A nanobody against a cyanobacterial YlxR domain-containing protein

Target, a YlxR domain-containing protein from Cyanophyceae: MKTNYRRCLSCRRIAPKSEFLRIIRVHPSKTIQLDQGMGRSAYVCPCASCLKTAQHKNRLGRALKVKIPDDIYDQLWERVKNVS

Starting nanobody (VHH): QVQLVESGGGSVQAGGSLRLSCAASGYTSSILRIAWFRQAPGKGDERVAVIYPEYNVTNYADSVKGRFTISQDNAKNTVYLQMNSLKPEDTALYYCASGTYVSPGGLAKNWGQGTQVTVSS

Computed backbone of the complex, before any changes:
């Protein structure tokens, strides 16, 4: 995988990391935030189908090894709305 | 000023069904999501269901999956919570909450007053 490329957690598309929503479990606090931070990260396409799959199948929770707060999903859906 | 008015609460025997309504009014921008929360005595708030109306995407708490269904009627600006196979543990004040998209990073939140659901064994 090229430097600065990532894979969508839902559809597995590979693209520059700037094309994705980034969700981080911050080290060491283990809080969940978007965009910036140091820690384990997951990437999802900013589209409704990919976010729906990630949420329904708990792919974010499994990838980050933590329960994802409801408010994080609301923020992600806000981002999908802003892209369109 | 989004206003939310819940209705449909009441008392029912275990195993019964109720349908809650959340009527929304006063839109000035698109609603991002509407959710149902419940507050049981001695417990914190639990978000039991959410709908993202633009995408018609729903999600549920594990405690209610398969028993509760959230839906919308855009013609009436109303969101419903169909509650089937009710258990005494479902006894709570149920309220709906909106999140309205007002600007990038800005989400205006509004809550209804709630409607009581009581499930007797």
């Amino acid at each position: 995988m090229k430097t600065n490329y990532r894979r969508c957690l839902s559809c597995r598309r590979i693209a520059p990391k700037s094309e994705f929503l980034r969700i981080i479990r911050v080290h060491p606090s283990k809080t969940i935030q978007l965009d910036q931070g140091m820690g384990r990260s997951a990437y999802v396409c900013p589209c409704a189908s990919c976010l729906k799959t990630a949420q329904h199948k708990n792919r974010l929770g499994r990838a980050l090894k933590v329960k994802i707060p409801d408010d994080i999903y609301d923020q992600l859906w806000e981002r999908v709305k802003n892209v369109s | 000023q989004v206003q939310l008015v819940e209705s449909g609460g009441g008392s029912v025997q275990a195993g019964g069904s109720l349908r809650l309504s959340c009527a929304a009014s006063g839109y000035t921008s698109s609603i991002l999501r509407i959710a149902w929360f419940r507050q049981a005595p001695g417990k914190g708030d639990e978000r039991v269901a959410v709908i993202y109306p633009e995408y018609n995407v729903t999600n549920y708490a594990d405690s209610v999956k398969g028993r509760f269904t959230i839906s919308q009627d855009n013609a009436k600006n109303t969101v419903y919570l169909q509650m089937n196979s009710l258990k005494p543990e479902d006894t709570a004040l149920y309220y709906c909450a909106s999140g309205t998209y007002v600007s990038p990073g800005g989400l205006a939140k509004n809550w209804g007053q709630g409607t009581q659901v009581t499930v007797s064994s």

The site is a largely helical surface of the target. It includes acidic Asp70, Asp71, Asp74 and Glu78, nonpolar Ala48, Trp77 and Val80, and basic Lys52 and Lys81. All three nanobody CDR loops reach it, as does framework Arg47. Numbering runs sequentially along each chain, without an antibody scheme.

All structures and outcomes here are computed predictions, not measurements of binding. Every replacement is in the nanobody, and each variant is built on and compared with the template, the best design up to that point.

1. Q: What does p.Gly99Leu in CDR3 do? A: Predicted affinity increases, and this variant becomes the template. Glycine has no side chain and makes no lasting contact, whereas leucine rests against target Asp74. The rest of the loop adjusts: Leu107 takes over from Tyr101 against target Glu78, and Lys109 loses its salt bridge to target Asp71. The gain may come from the added packing, the loop's rearrangement or both.

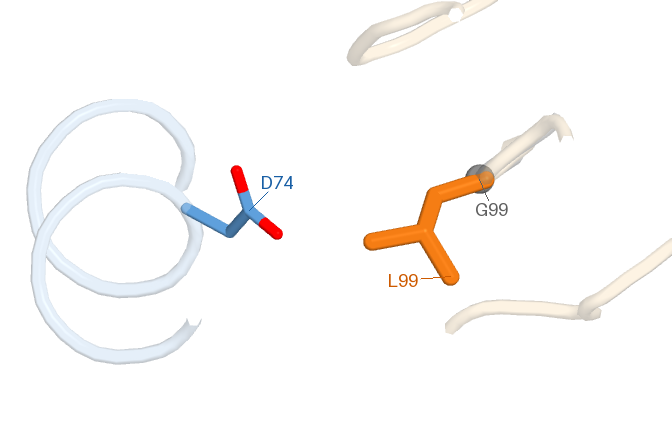
The p.Gly99Leu replacement beside target Asp74, with the old side chain gray, the new one orange and target residues blue. The close-ups each come from a single predicted structure, whose polar contacts are dashed; only those that persist from model to model count as bonds in the text.

2. Q: How do p.Leu32Asn and p.Arg33Asn fare together in CDR1? A: The variant ranks worse and is dropped. Leu32 lies against target Trp77 and Glu78, while Arg33 contacts target Asp74 and forms a salt bridge with it. The asparagines instead hydrogen-bond to Asp74, Asn32 through that residue's backbone, and nanobody Tyr101 returns to Glu78. These small, neutral groups apparently do not make up for what is lost, though neither can be blamed separately.

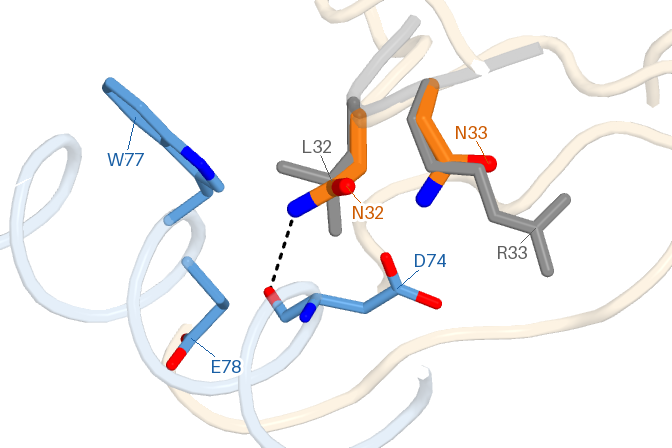
The p.Leu32Asn and p.Arg33Asn replacements with target Asp74, Trp77 and Glu78.

3. Q: What follows from p.Tyr52Trp in CDR2? A: Predicted affinity falls steeply, so the template stands. Tyr52 hydrogen-bonds to target Asp74 and leans on target Trp77. With tryptophan, no reliable binding arrangement emerges. Its larger ring system lacks the hydroxyl and probably cannot serve both partners in the same space.

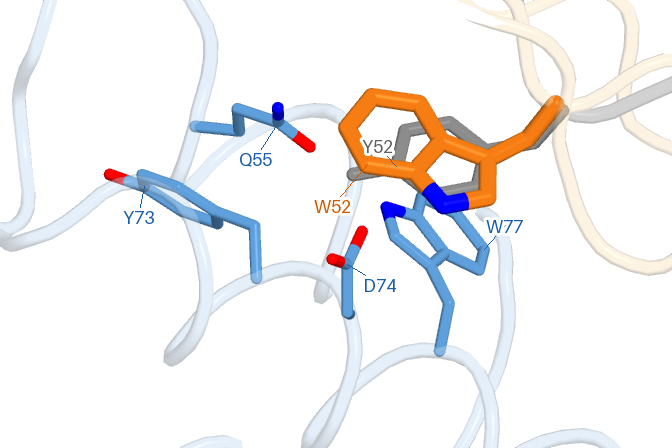
The p.Tyr52Trp replacement among target Gln55, Tyr73, Asp74 and Trp77.

4. Q: What is the effect of p.Tyr101Arg in CDR3? A: It is strongly disfavored by the calculation and is not kept. The tyrosine ring lies against target Lys81, whereas arginine only grazes target Glu78. In this template, it seems to give up a useful contact without settling into a charge pair.

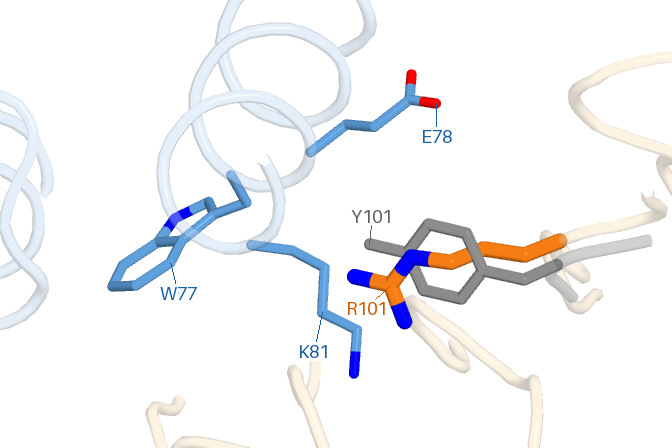
The p.Tyr101Arg replacement near target Trp77, Glu78 and Lys81.

5. Q: What happens with p.Ile34Met in CDR1, p.Pro53Ile and p.Tyr55Phe in CDR2, and p.Tyr101Arg in CDR3? A: Predicted affinity rises, and all four enter the template. Positions 34 and 53 make no persistent target contact before or after. Phe55 keeps tyrosine's contacts with target Ala48, Trp77 and Val80, a nonpolar patch suited to a plain ring, and adds target Lys81. Arg101 leaves Lys81 to lie along target Glu78, forming a salt bridge there and a hydrogen bond to target Asn82. Nanobody Tyr52 gains packing on Asp74, while Leu32 leaves Trp77. No single replacement can take the credit, but comparison with variant 4 shows that Arg101's behavior depends on its surroundings.

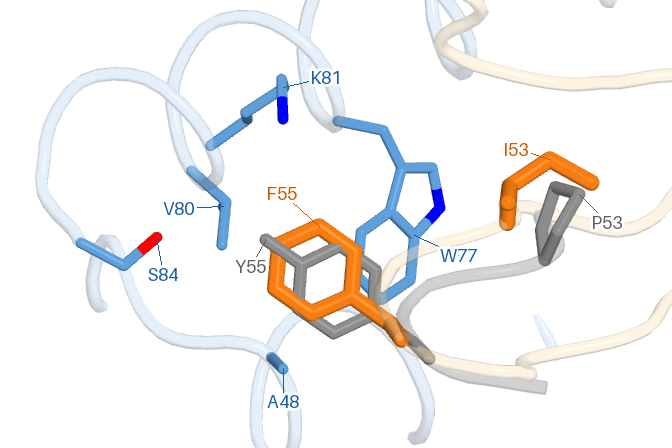
The p.Tyr55Phe and p.Pro53Ile replacements with target Ala48, Trp77, Val80, Lys81 and Ser84.

6. Q: How does p.Leu99His in CDR3 compare with the template? A: It ranks far worse, and leucine stays. Both side chains sit against target Asp74, so the contacts do not explain the loss. A rigid, polar ring may fit this space poorly.

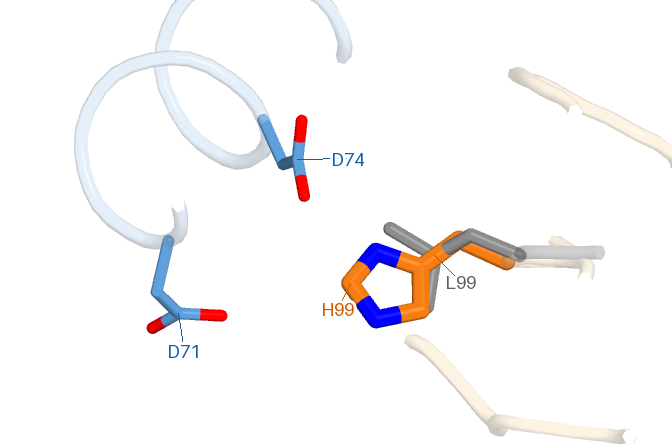
The p.Leu99His replacement beside target Asp71 and Asp74.

7. Q: What comes of p.Leu32Met and p.Arg33Ser in CDR1 with p.Tyr52Leu and p.Phe55Tyr in CDR2? A: Predicted affinity decreases sharply, and none is retained. The complex cannot be modelled with confidence. The replacements disturb Leu32's contact with target Glu78, the grip of Arg33 and Tyr52 on target Asp74, and Phe55's nonpolar seat. Losing both the ring and hydroxyl of Tyr52 is a plausible cause, but this variant cannot isolate it.

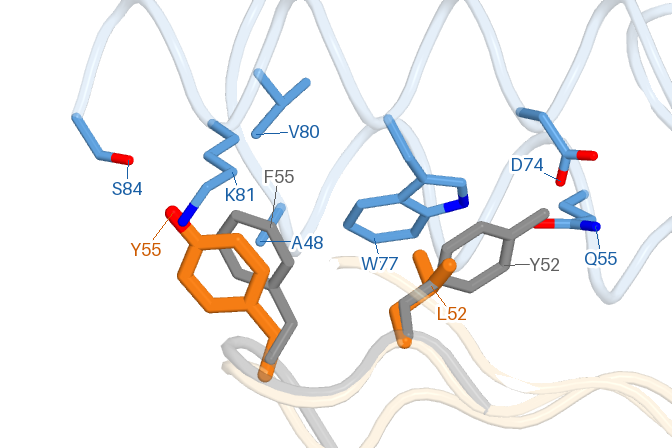
The p.Phe55Tyr and p.Tyr52Leu replacements laid onto the template's pose, with target Ala48, Asp74, Trp77 and Val80 among the residues drawn.

8. Q: Where does p.Tyr52Phe in CDR2 rank? A: It ranks worse, leaving the template unchanged. Phenylalanine still meets target Trp77 but loses both the hydrogen bond and the packing with target Asp74. Because the side chains differ only by a hydroxyl, that group appears to matter in its own right.

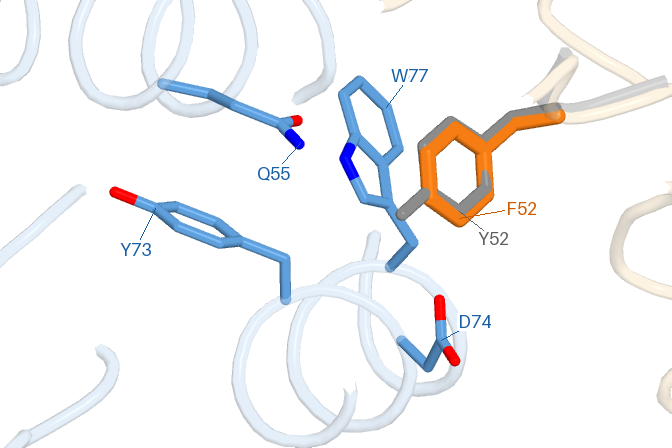
The p.Tyr52Phe replacement among target Gln55, Tyr73, Asp74 and Trp77.

9. Q: And p.Tyr52Met at the same position? A: Predicted affinity falls a long way, and tyrosine remains. No trustworthy placement on the target is found. Methionine is flexible and nonpolar, offering neither a flat ring for target Trp77 nor a hydrogen-bond donor for target Asp74, which probably accounts for the result.

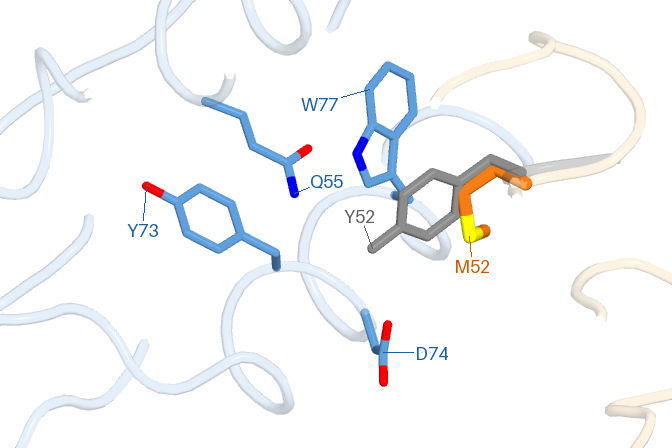
The p.Tyr52Met replacement among target Gln55, Tyr73, Asp74 and Trp77.

10. Q: What do p.Gly106Val and p.Ala108Glu do in CDR3? A: The pair is favored by the calculation and joins the template. Neither position holds a target contact before or after. The only new feature is that nanobody Arg101 comes close to the likewise positive target Lys81, which hardly explains a gain. An indirect effect on loop shape is possible, since valine restricts the backbone more than glycine.

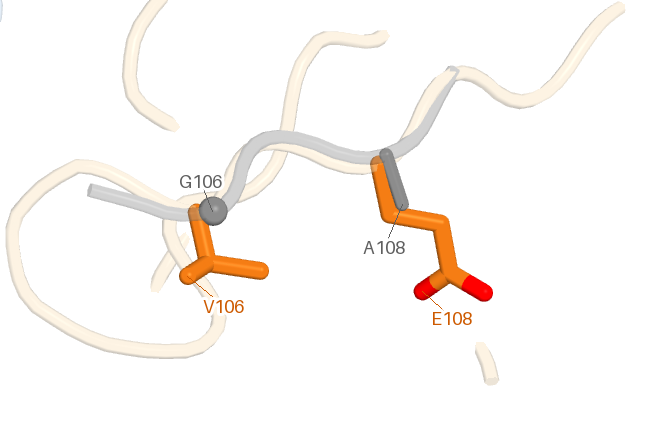
The p.Gly106Val and p.Ala108Glu replacements, with no target residue near enough to be drawn.

11. Q: What results from p.Arg33Ser in CDR1 with p.Leu99Gly in CDR3? A: Predicted affinity is about the same, and the template is kept. Both positions lose touch with target Asp74, and Arg33's salt bridge goes too. Nanobody Leu107 now lies against that aspartate, perhaps compensating. Arg33 and Leu99 thus appear dispensable as a pair in this setting, despite the earlier gain with leucine.

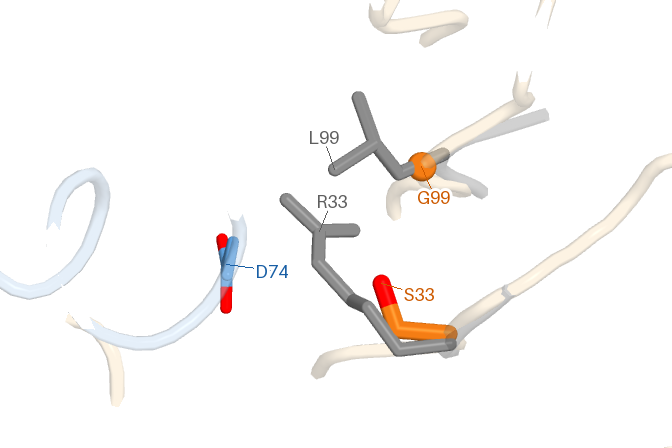
The p.Arg33Ser and p.Leu99Gly replacements beside target Asp74.

12. Q: How does p.Tyr52Phe fare on the present template? A: It ranks far worse and is set aside. Where tyrosine engages target Asp74 and Trp77, phenylalanine now yields no dependable model of the complex. The direction matches variant 8 and again points to the hydroxyl, although the contacts do not say why the penalty is larger.

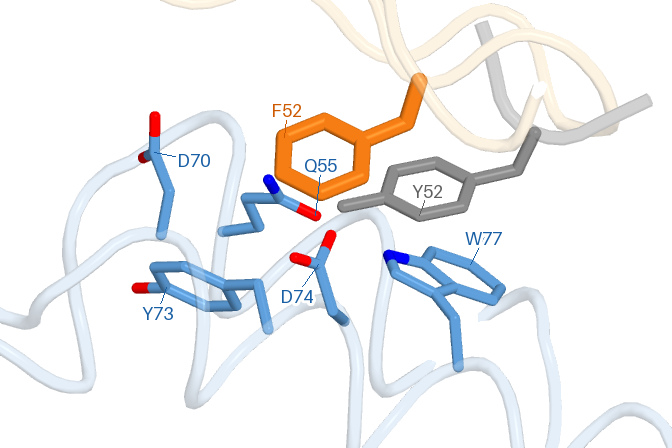
The p.Tyr52Phe replacement with target Gln55, Asp70, Tyr73, Asp74 and Trp77.

13. Q: What if p.Tyr52Phe is combined with p.Leu99Arg in CDR3? A: Predicted affinity decreases greatly, so neither is carried forward. Arg99 keeps leucine's contact with target Asp74 and adds salt bridges to it and to target Asp71. Phe52 lies against target Tyr73 and Trp77 but lets go of Asp74. Nanobody Leu32 and Leu107 gain contacts, while Phe55 parts from target Lys81 and Asn59 from target Gln55. The new charge pairs apparently cannot substitute for the tyrosine hydroxyl.

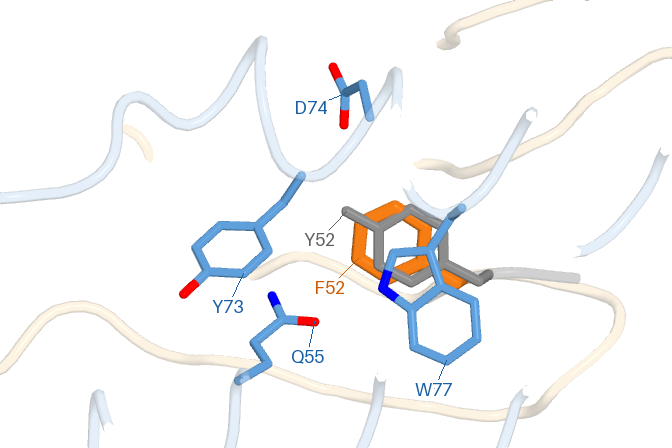
The p.Tyr52Phe replacement in this variant, among target Gln55, Tyr73, Asp74 and Trp77.

14. Q: What is the outcome of p.Phe55Arg in CDR2 with p.Ser103Thr in CDR3? A: The calculation strongly disfavors the pair, and the template holds. The variant's position on the target is uncertain. Ser103 only brushes target Glu78, whereas Phe55 nestles against target Ala48, Trp77, Val80 and Lys81. Placing a positive charge on that largely nonpolar patch, beside a lysine, is the likelier problem, though it is not tested alone.

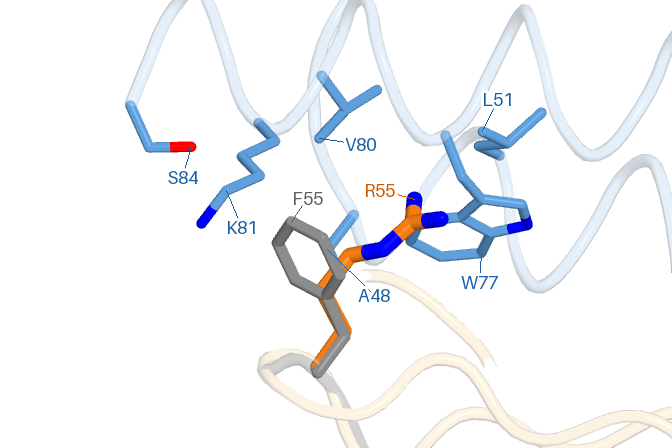
The p.Phe55Arg replacement laid onto the template's pose, with target Ala48, Trp77, Val80 and Lys81 among the residues drawn.

15. Q: How do p.Phe55His in CDR2 and p.Lys109Tyr in CDR3 perform? A: Predicted affinity falls markedly, and both are discarded. No convincing complex is obtained. Histidine offers a smaller, more polar ring to the patch around target Trp77, and tyrosine cannot reproduce the salt bridge that Lys109 makes with target Asp71 in this template. Either change could contribute.

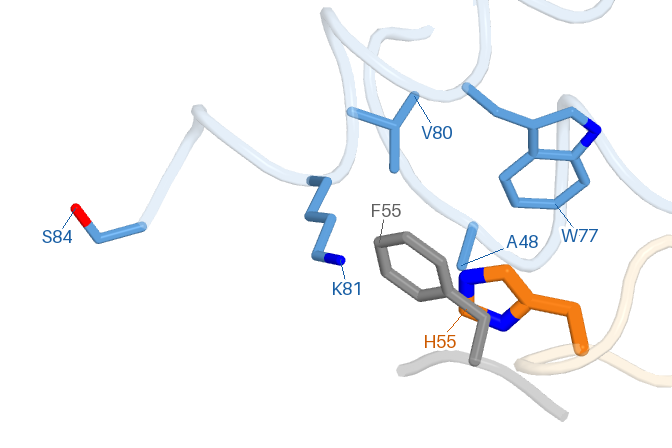
The p.Phe55His replacement with target Ala48, Trp77, Val80, Lys81 and Ser84.

16. Q: What does p.Ser103Asn in CDR3 do? A: The ranking is essentially unchanged, and serine stays. Both side chains only skim target Glu78, so exchanging small polar groups at this edge of the interface seems to matter little.

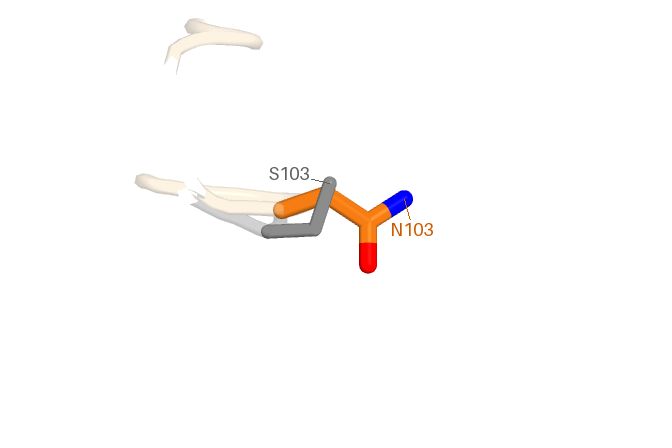
The p.Ser103Asn replacement, with no target residue near enough to be drawn.

The best design is variant 10, whose predicted affinity is far above that of the starting nanobody and whose interface is modelled confidently. It carries p.Ile34Met, p.Pro53Ile, p.Tyr55Phe, p.Gly99Leu, p.Tyr101Arg, p.Gly106Val and p.Ala108Glu.

Final nanobody: QVQLVESGGGSVQAGGSLRLSCAASGYTSSILRMAWFRQAPGKGDERVAVIYIEFNVTNYADSVKGRFTISQDNAKNTVYLQMNSLKPEDTALYYCASLTRVSPGVLEKNWGQGTQVTVSS

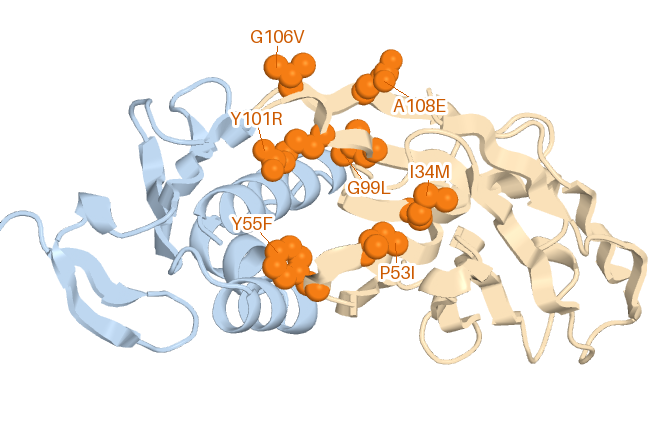
The whole final complex, with the target pale blue, the nanobody pale orange and side chains that differ from the start as orange spheres.

Against this target, the predictions most clearly favor tyrosine at nanobody position 52, with its ring on target Trp77 and its hydroxyl bonded to target Asp74. They also favor a nonpolar aromatic ring at position 55 for target Ala48, Trp77 and Val80, though phenylalanine's advantage over tyrosine is never isolated.

Around this core, the favored design matches charges: nanobody Arg33 and Arg47 pair with target Asp74, Arg47 also with Asp70, Lys109 with Asp71, and Glu54 with Lys81. Arg47 and Glu54 are never varied, and Arg33 can be lost together with Leu99 at little predicted cost. Nanobody Leu32 and Leu107 cover target Glu78. Arg101 reaches target Glu78, Lys81 and Asn82, but is favored only alongside other replacements. Positions without direct contact, such as 106 and 108, are also worth varying.

The predictions advise against tryptophan, phenylalanine or methionine at 52, histidine at 99, and paired asparagines at 32 and 33. Less certainly, because other replacements accompany them, they disfavor leucine at 52 and arginine or histidine at 55. Added salt bridges are not predicted to compensate for weakening the tyrosine contact at the center of the site.